# A minibinder along a strand of Humicola insolens xylanase

The starting design was a 63-residue minibinder that sat against endo-1,4-beta-xylanase 1 from Humicola insolens, its first strand paired with a target strand and its first helix alongside. All structures and binding effects here were computed, not measured.

Target sequence: APFDFVPRDNSTALQARQVTPNAEGWHNGYFYSWWSDGGGQVQYTNLEGSRYQVRWRNTGNFVGGKGWNPGTGRTINYGGYFNPQGNGYLAVYGWTRNPLVEYYVIESYGTYNPGSQAQYKGTFYTDGDQYDIFVSTRYNQPSIDGTRTFQQYWSIRKNKRVGGSVNMQNHFNAWQQHGMPLGQHYYQVVATEGYQSSGESDIYVQTH

Starting binder: MKTLLEEAREVLAEFAEEAERRGLYDYNFFLYERNGRLYLTVEYPDGDFQVYDVREYIERRRR

The predicted pose of the binder on its target:
Amino acid sequence: APFDFVPRDNSTALQARQVTPNAEGWHNGYFYSWWSDGGGQVQYTNLEGSRYQVRWRNTGNFVGGKGWNPGTGRTINYGGYFNPQGNGYLAVYGWTRNPLVEYYVIESYGTYNPGSQAQYKGTFYTDGDQYDIFVSTRYNQPSIDGTRTFQQYWSIRKNKRVGGSVNMQNHFNAWQQHGMPLGQHYYQVVATEGYQSSGESDIYVQTH
Amino acid sequence: MKTLLEEAREVLAEFAEEAERRGLYDYNFFLYERNGRLYLTVEYPDGDFQVYDVREYIERRRR
Repeated sequence: APFDFVPRDNSTALQARQVTPNAEGWHNGYFYSWWSDGGGQVQYTNLEGSRYQVRWRNTGNFVGGKGWNPGTGRTINYGGYFNPQGNGYLAVYGWTRNPLVEYYVIESYGTYNPGSQAQYKGTFYTDGDQYDIFVSTRYNQPSIDGTRTFQQYWSIRKNKRVGGSVNMQNHFNAWQQHGMPLGQHYYQVVATEGYQSSGESDIYVQTH
Repeated sequence: MKTLLEEAREVLAEFAEEAERRGLYDYNFFLYERNGRLYLTVEYPDGDFQVYDVREYIERRRR
């Protein structure tokens, strides 16, 4: 191998795991993040180019996907396949710091609309549909910087879709107009999330 | 004061930058945590990999 600096580790990395270990990194020039609480069976797989796949069965909570670091107001083109059997989201998903914010632009979801338990802030039109804006608070929950208390910002598309263009600047502007400021951007990915459910997704991203 | 995780993320970005500069494809560079320790993994295109304990890697660089 071109970079054979150290002999191959004798670990059992060849064995399929029930849950892909939490990680963040770079593959094919795209940033990715993968997180699971360890419940059930879930496999995240980086595929060629910007593509990734998730297969999950009777999980706890997981979220992950591919995109960029740092996040920006870019227009994201994405597509693929998203088939949750129960509670799951397909979203542009990202984080900022100072303030620490976990944000979602929900493009599709399964049996549970996450806005139902959040504070409605308003509705606006972008990228061919209306999005409802919500805010919620997580107390002492996992974050990009460990266990923290932080706000979640949501834009939830009126009509579900899998594939299209998402103008992130429009969402950032709309949130700001509703008193939902962002901090310094960390990653921004097109993510699959699941909660106590099963399903499959196969997603790719690009900017154009 | 930087945490170990913050330093690890900087090292990860350095690896990704160098790979892009060299035109390397199908490499996977990632951080993960196991048993309270933070690891950086380089996965080669043929599926082989090398794992670095981040604290040890950073300490070695400082010598």

Binder F29 and L31 made backbone hydrogen bonds with target W26 and E24. From the helix, binder L12 and A16 rested on target W26, while binder R9 formed salt bridges with target E24 and D145.

## The paired strand and its surroundings

The first design combined A16P's helix position with two others: A16→P, F30→W and V54→A. Binder A16 had touched target W26, binder F30 had lain against target Y32, and binder V54 had no steady contact. The short version: likely worse binding. No reliable pose emerged. Proline may have disrupted the helix, but the swaps were not tested separately.

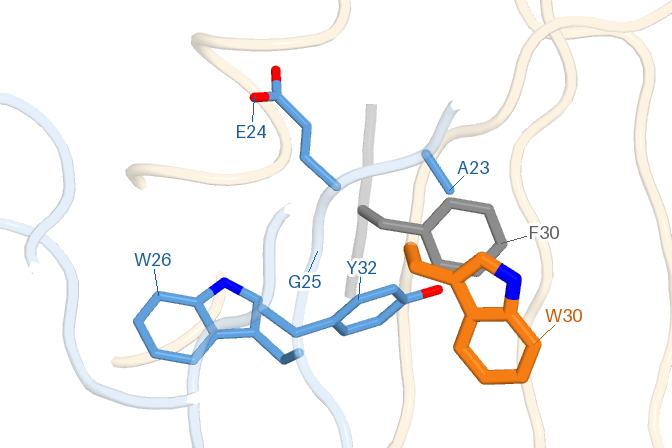
Binder F30→W beside target A23, E24, G25, W26 and Y32, with the old side chain gray, the new one orange and target residues blue. These views use one predicted model apiece and draw its polar contacts as dashes; the text goes by what most predictions agree on, which may be fewer bonds.

Y27→A changed a binder loop residue that had only grazed target W26, H27 and N28. For this variant, predicted binding deteriorated. Alanine found no steady partner, and the binder shifted, losing helix contacts with target G25 and W26. The effect may have run through the loop's shape.

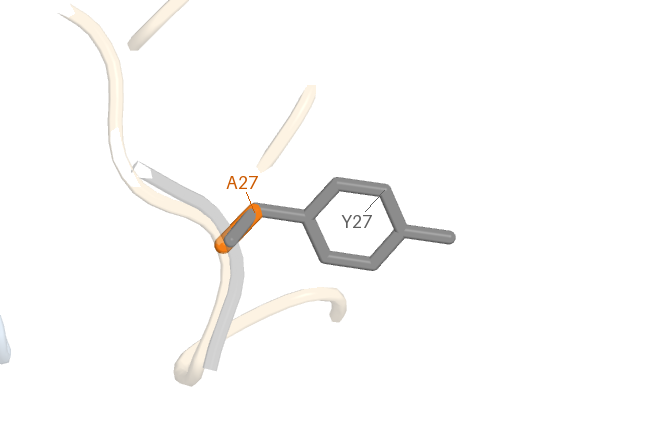
Binder Y27→A, with the old binder laid onto the new pose and no target residue near enough to draw.

Q50→W replaced a residue on the binder's third strand that had brushed target P7. The computed result was rough parity with the parent sequence, and the swap was not kept. Tryptophan lay against target F5, V6 and R8, and the helix reached target P2 and F3, while binder F49 left target A13. The added packing brought no evident benefit.

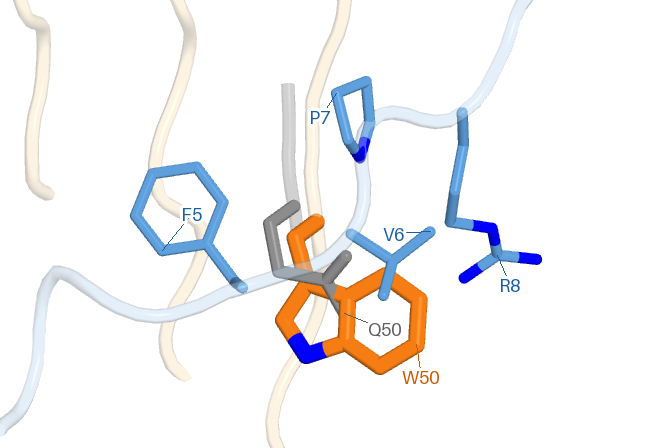
Binder Q50→W with target F5, V6, P7 and R8.

L31→D altered the binder residue whose backbone paired with target E24. Compared with the parent sequence, it produced far looser predicted binding. The binder could not be placed with confidence. Aspartate is a poor strand former, and its charge may also have been repelled by target E24.

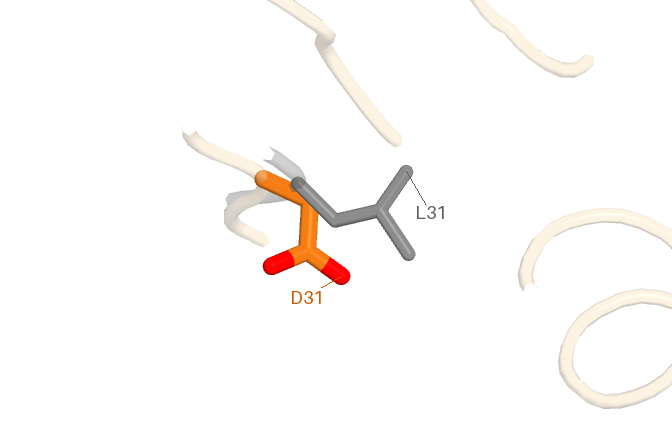
Binder L31→D, with the old binder overlaid on the new pose and no target residue within drawing range.

Y27→N returned to the binder tyrosine that skimmed target W26, H27 and N28. Grafting it onto the parent sequence improved the modelled grip, and the swap was carried forward. Asparagine made no steady contact itself, but the pose shifted and backbone pairing extended at both ends, joining binder Y25 to target G29 and binder E33 to target N22. Since alanine had not helped, removing the ring was not enough; asparagine perhaps favored a turn that allowed the longer pairing.

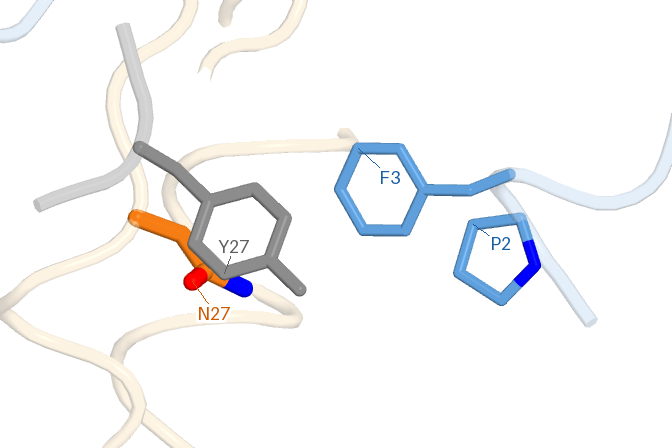
Binder Y27→N with target P2 and F3.

## The helix and the ends of the strand

The next design carried A16→P, E18→F and F49→Y. Binder A16 had rested on target W26, while binder E18 and F49 had no stable partners in the new parent sequence. In short, binding was predicted to be far worse. The pose was uncertain, and a proline within the helix was again a plausible but unproven cause.

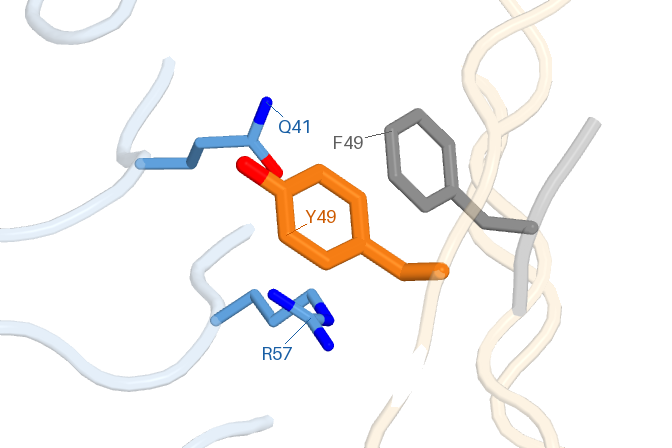
Binder F49→Y near target Q41 and R57, with the old binder laid onto the new pose.

N28→E changed a binder strand residue that had leaned on target H27 and hydrogen-bonded to the backbone of target N28. This variant's binding was expected to deteriorate. Glutamate kept the target H27 contact and hydrogen-bonded to target Y32, but the binder moved, losing its pairing with target G29 and some packing on target G25 and W26. Those losses apparently outweighed new contacts near the target's N-terminus.

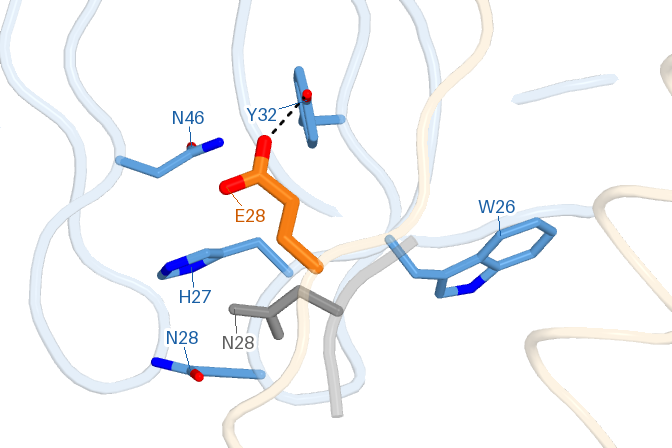
Binder N28→E among target W26, H27, N28, Y32 and N46.

E33→N, D53→R and E56→Y came together. Of these binder residues, only E33 had held a steady contact, pairing with the backbone of target N22. The result was a predicted loss relative to the parent sequence. In a shifted pose, asparagine kept that pairing and also reached target F5, while the other new residues stayed unengaged. The contacts did not explain the loss.

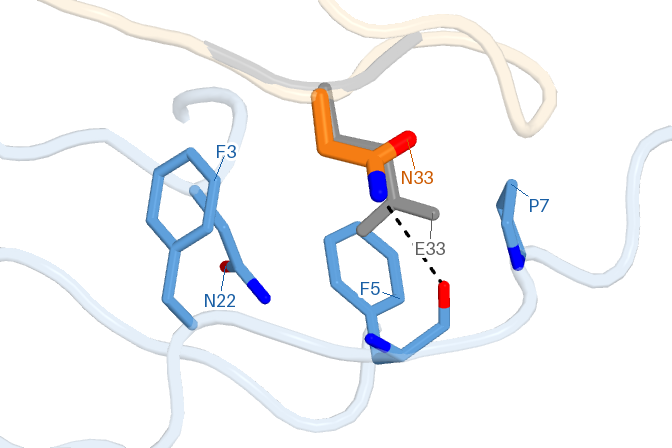
Binder E33→N with target F3, F5, P7 and N22, the old binder superposed on the new pose.

Another design joined R9→Y, V42→F and D53→W. Besides its salt bridges, binder R9 had hydrogen-bonded to target Y186 and the backbone of target I144; binder V42 had touched target F3, and binder D53 nothing consistently. Against the parent sequence, these swaps produced much looser computed binding. No dependable pose remained. Losing arginine's charge between target E24 and D145 was a likely contributor, though the other bulky replacements could have mattered.

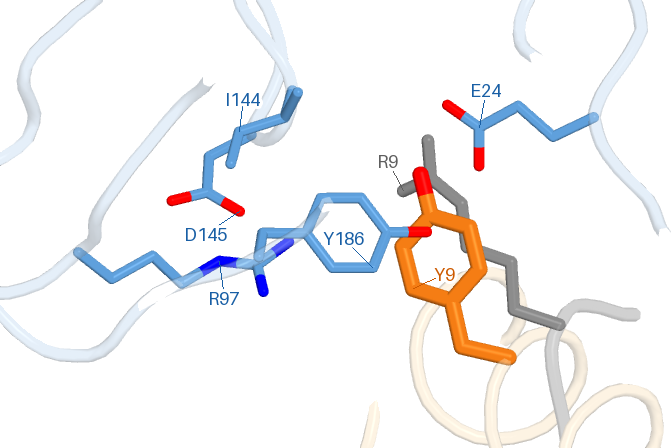
Binder R9→Y with target E24, R97, I144, D145 and Y186.

Y25→Q, N28→S and Y32→H changed binder residues that had met, respectively, target G29, target H27 and N28, and target A23. Adding them to the parent sequence loosened its predicted grip. Each replacement kept those partners, but the pose moved and binder E33 lost its pairing with target N22. Fraying at that end may have been the cost.

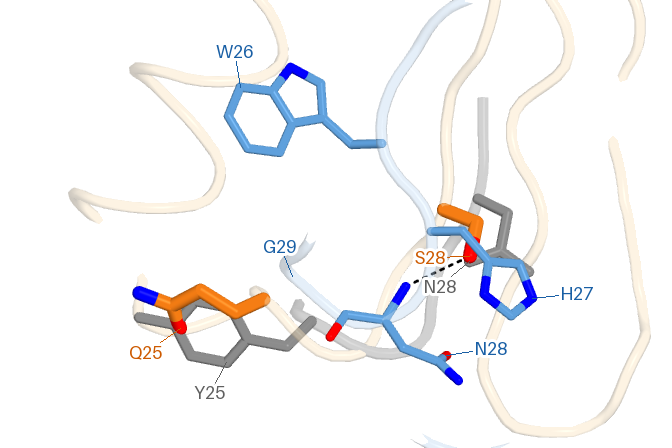
Binder N28→S and Y25→Q with target W26, H27, N28 and G29.

N28→I, Y32→F and R34→E all fell on the binder's first strand. Its N28 had contacted target H27 and N28, its Y32 had touched target A23, and its R34 had sat near the like charge of target R17. The prediction in brief: much worse binding. With no trustworthy pose, there were no contacts to show which swap was responsible.

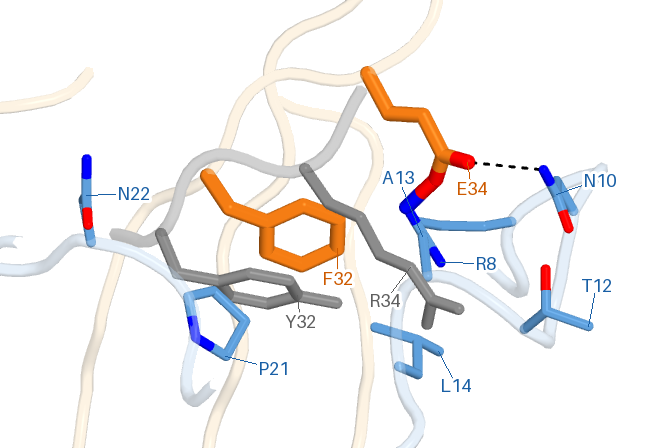
Binder Y32→F and R34→E with target R8, N10, T12, A13, L14, P21 and N22.

## The target's N-terminal segment and the patch around target W26

F15→W, N28→E and Q50→N were tried together. Binder F15 had rested on target F3, which binder Q50 only grazed, and binder N28 had engaged target H27 and N28. The computed result was a gain over the parent sequence, and all three swaps were kept. Tryptophan covered target P2 and F3, glutamate hydrogen-bonded to target Y32, and asparagine met target R8. As the pose shifted, binder E18 and A19 also reached target F3 and binder R22 formed a salt bridge with target D4, though the pairing with target G29 was lost. Because N28→E alone had been unfavorable, the gain probably depended on one or both companions.

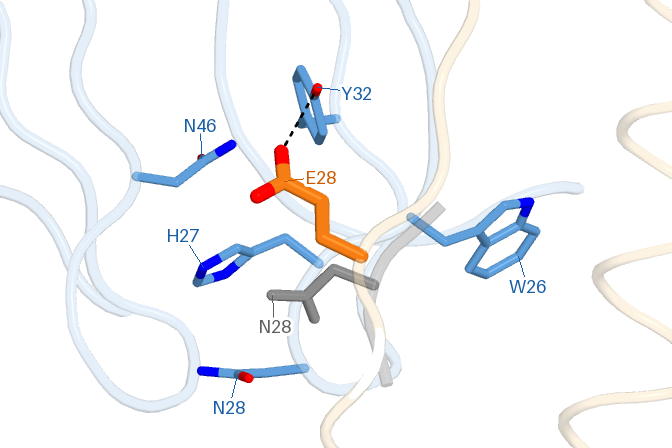
Binder N28→E beside target W26, H27, N28, Y32 and N46.

W15→E, A16→M and F30→V altered binder residues lying, respectively, on target P2 and F3, target W26 and target Y32. For this variant, modelled binding deteriorated sharply. No convincing placement was found. Removing aromatic surface, crowding target W26 with methionine, or both could have accounted for it.

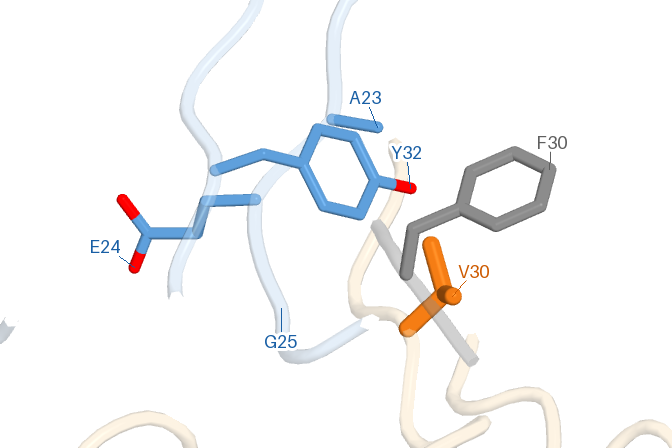
Binder F30→V with target A23, E24, G25 and Y32.

L12→I, E33→D and F49→Y followed. Binder L12 had nestled against target E24, G25 and W26, binder E33 had paired with target N22, and binder F49 had brushed target D9, S11 and T12. Relative to the parent sequence, the swaps gave far looser predicted binding. The pose was unresolved. Beta-branched isoleucine may have fitted the helix face poorly, or aspartate may have weakened the strand.

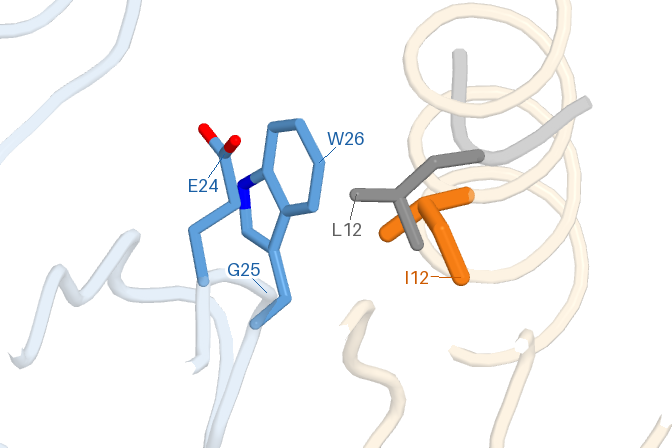
Binder L12→I with target E24, G25 and W26.

L31→I, R34→E and F49→Y made up the next design. Binder L31 had paired with and leaned on target E24, binder R34 had grazed target L14, and binder F49 had skimmed target D9, S11 and T12. Grafting these onto the parent sequence improved its predicted grip, and they were retained. Isoleucine preserved leucine's contacts, glutamate formed a salt bridge with target R17, and tyrosine lay on target L14 while its backbone hydrogen-bonded to target S11. The complementary charge plausibly helped, but no swap was isolated, and both R34→E and F49→Y had also appeared in designs that fared badly.

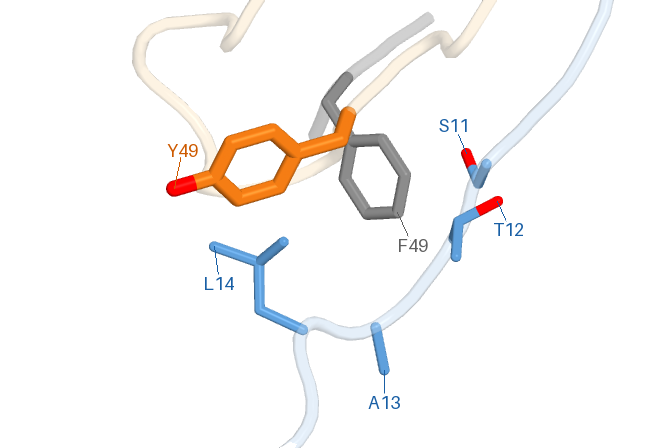
Binder F49→Y with target S11, T12, A13 and L14.

## The whole interface

That design was the best overall, with far better predicted binding than the start and a confidently modelled interface. It carried F15→W, Y27→N, N28→E, L31→I, R34→E, F49→Y and Q50→N.

Final binder: MKTLLEEAREVLAEWAEEAERRGLYDNEFFIYEENGRLYLTVEYPDGDYNVYDVREYIERRRR

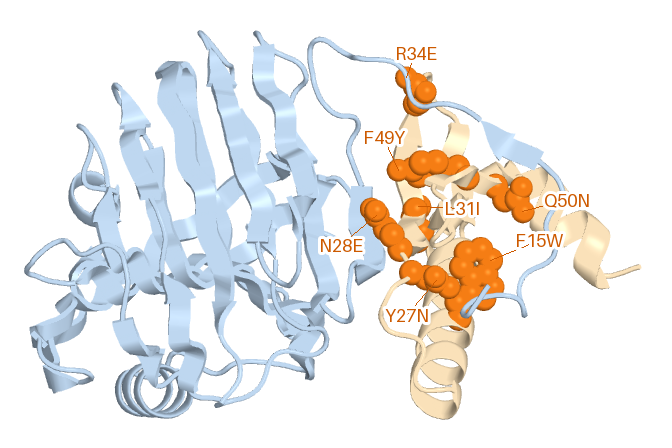
The final complex, with the target pale blue, the binder pale orange and side chains that differ from the start as orange spheres.

The predictions favored a binder strand whose positions 29, 31 and 33 paired with the backbones of target W26, E24 and N22, with leucine or isoleucine at 31, phenylalanine at 30 against target Y32, and asparagine at 27 in the preceding loop. On the binder helix, the better designs kept arginine at 9 for target E24 and D145, and leucine at 12 and a small alanine at 16 over target W26.

Around that core, in combined swaps, the predictions favored a large aromatic at binder 15 against the target's hydrophobic N-terminal segment, asparagine at binder 50 beside target R8, tyrosine at binder 49 on target L14, and an acid at binder 34 facing target R17. They argued against aspartate at binder 31, alanine at 27 and glutamate at 28 on its own. Less directly, they also disfavored proline in the first helix and the loss of binder R9, L12 or F30.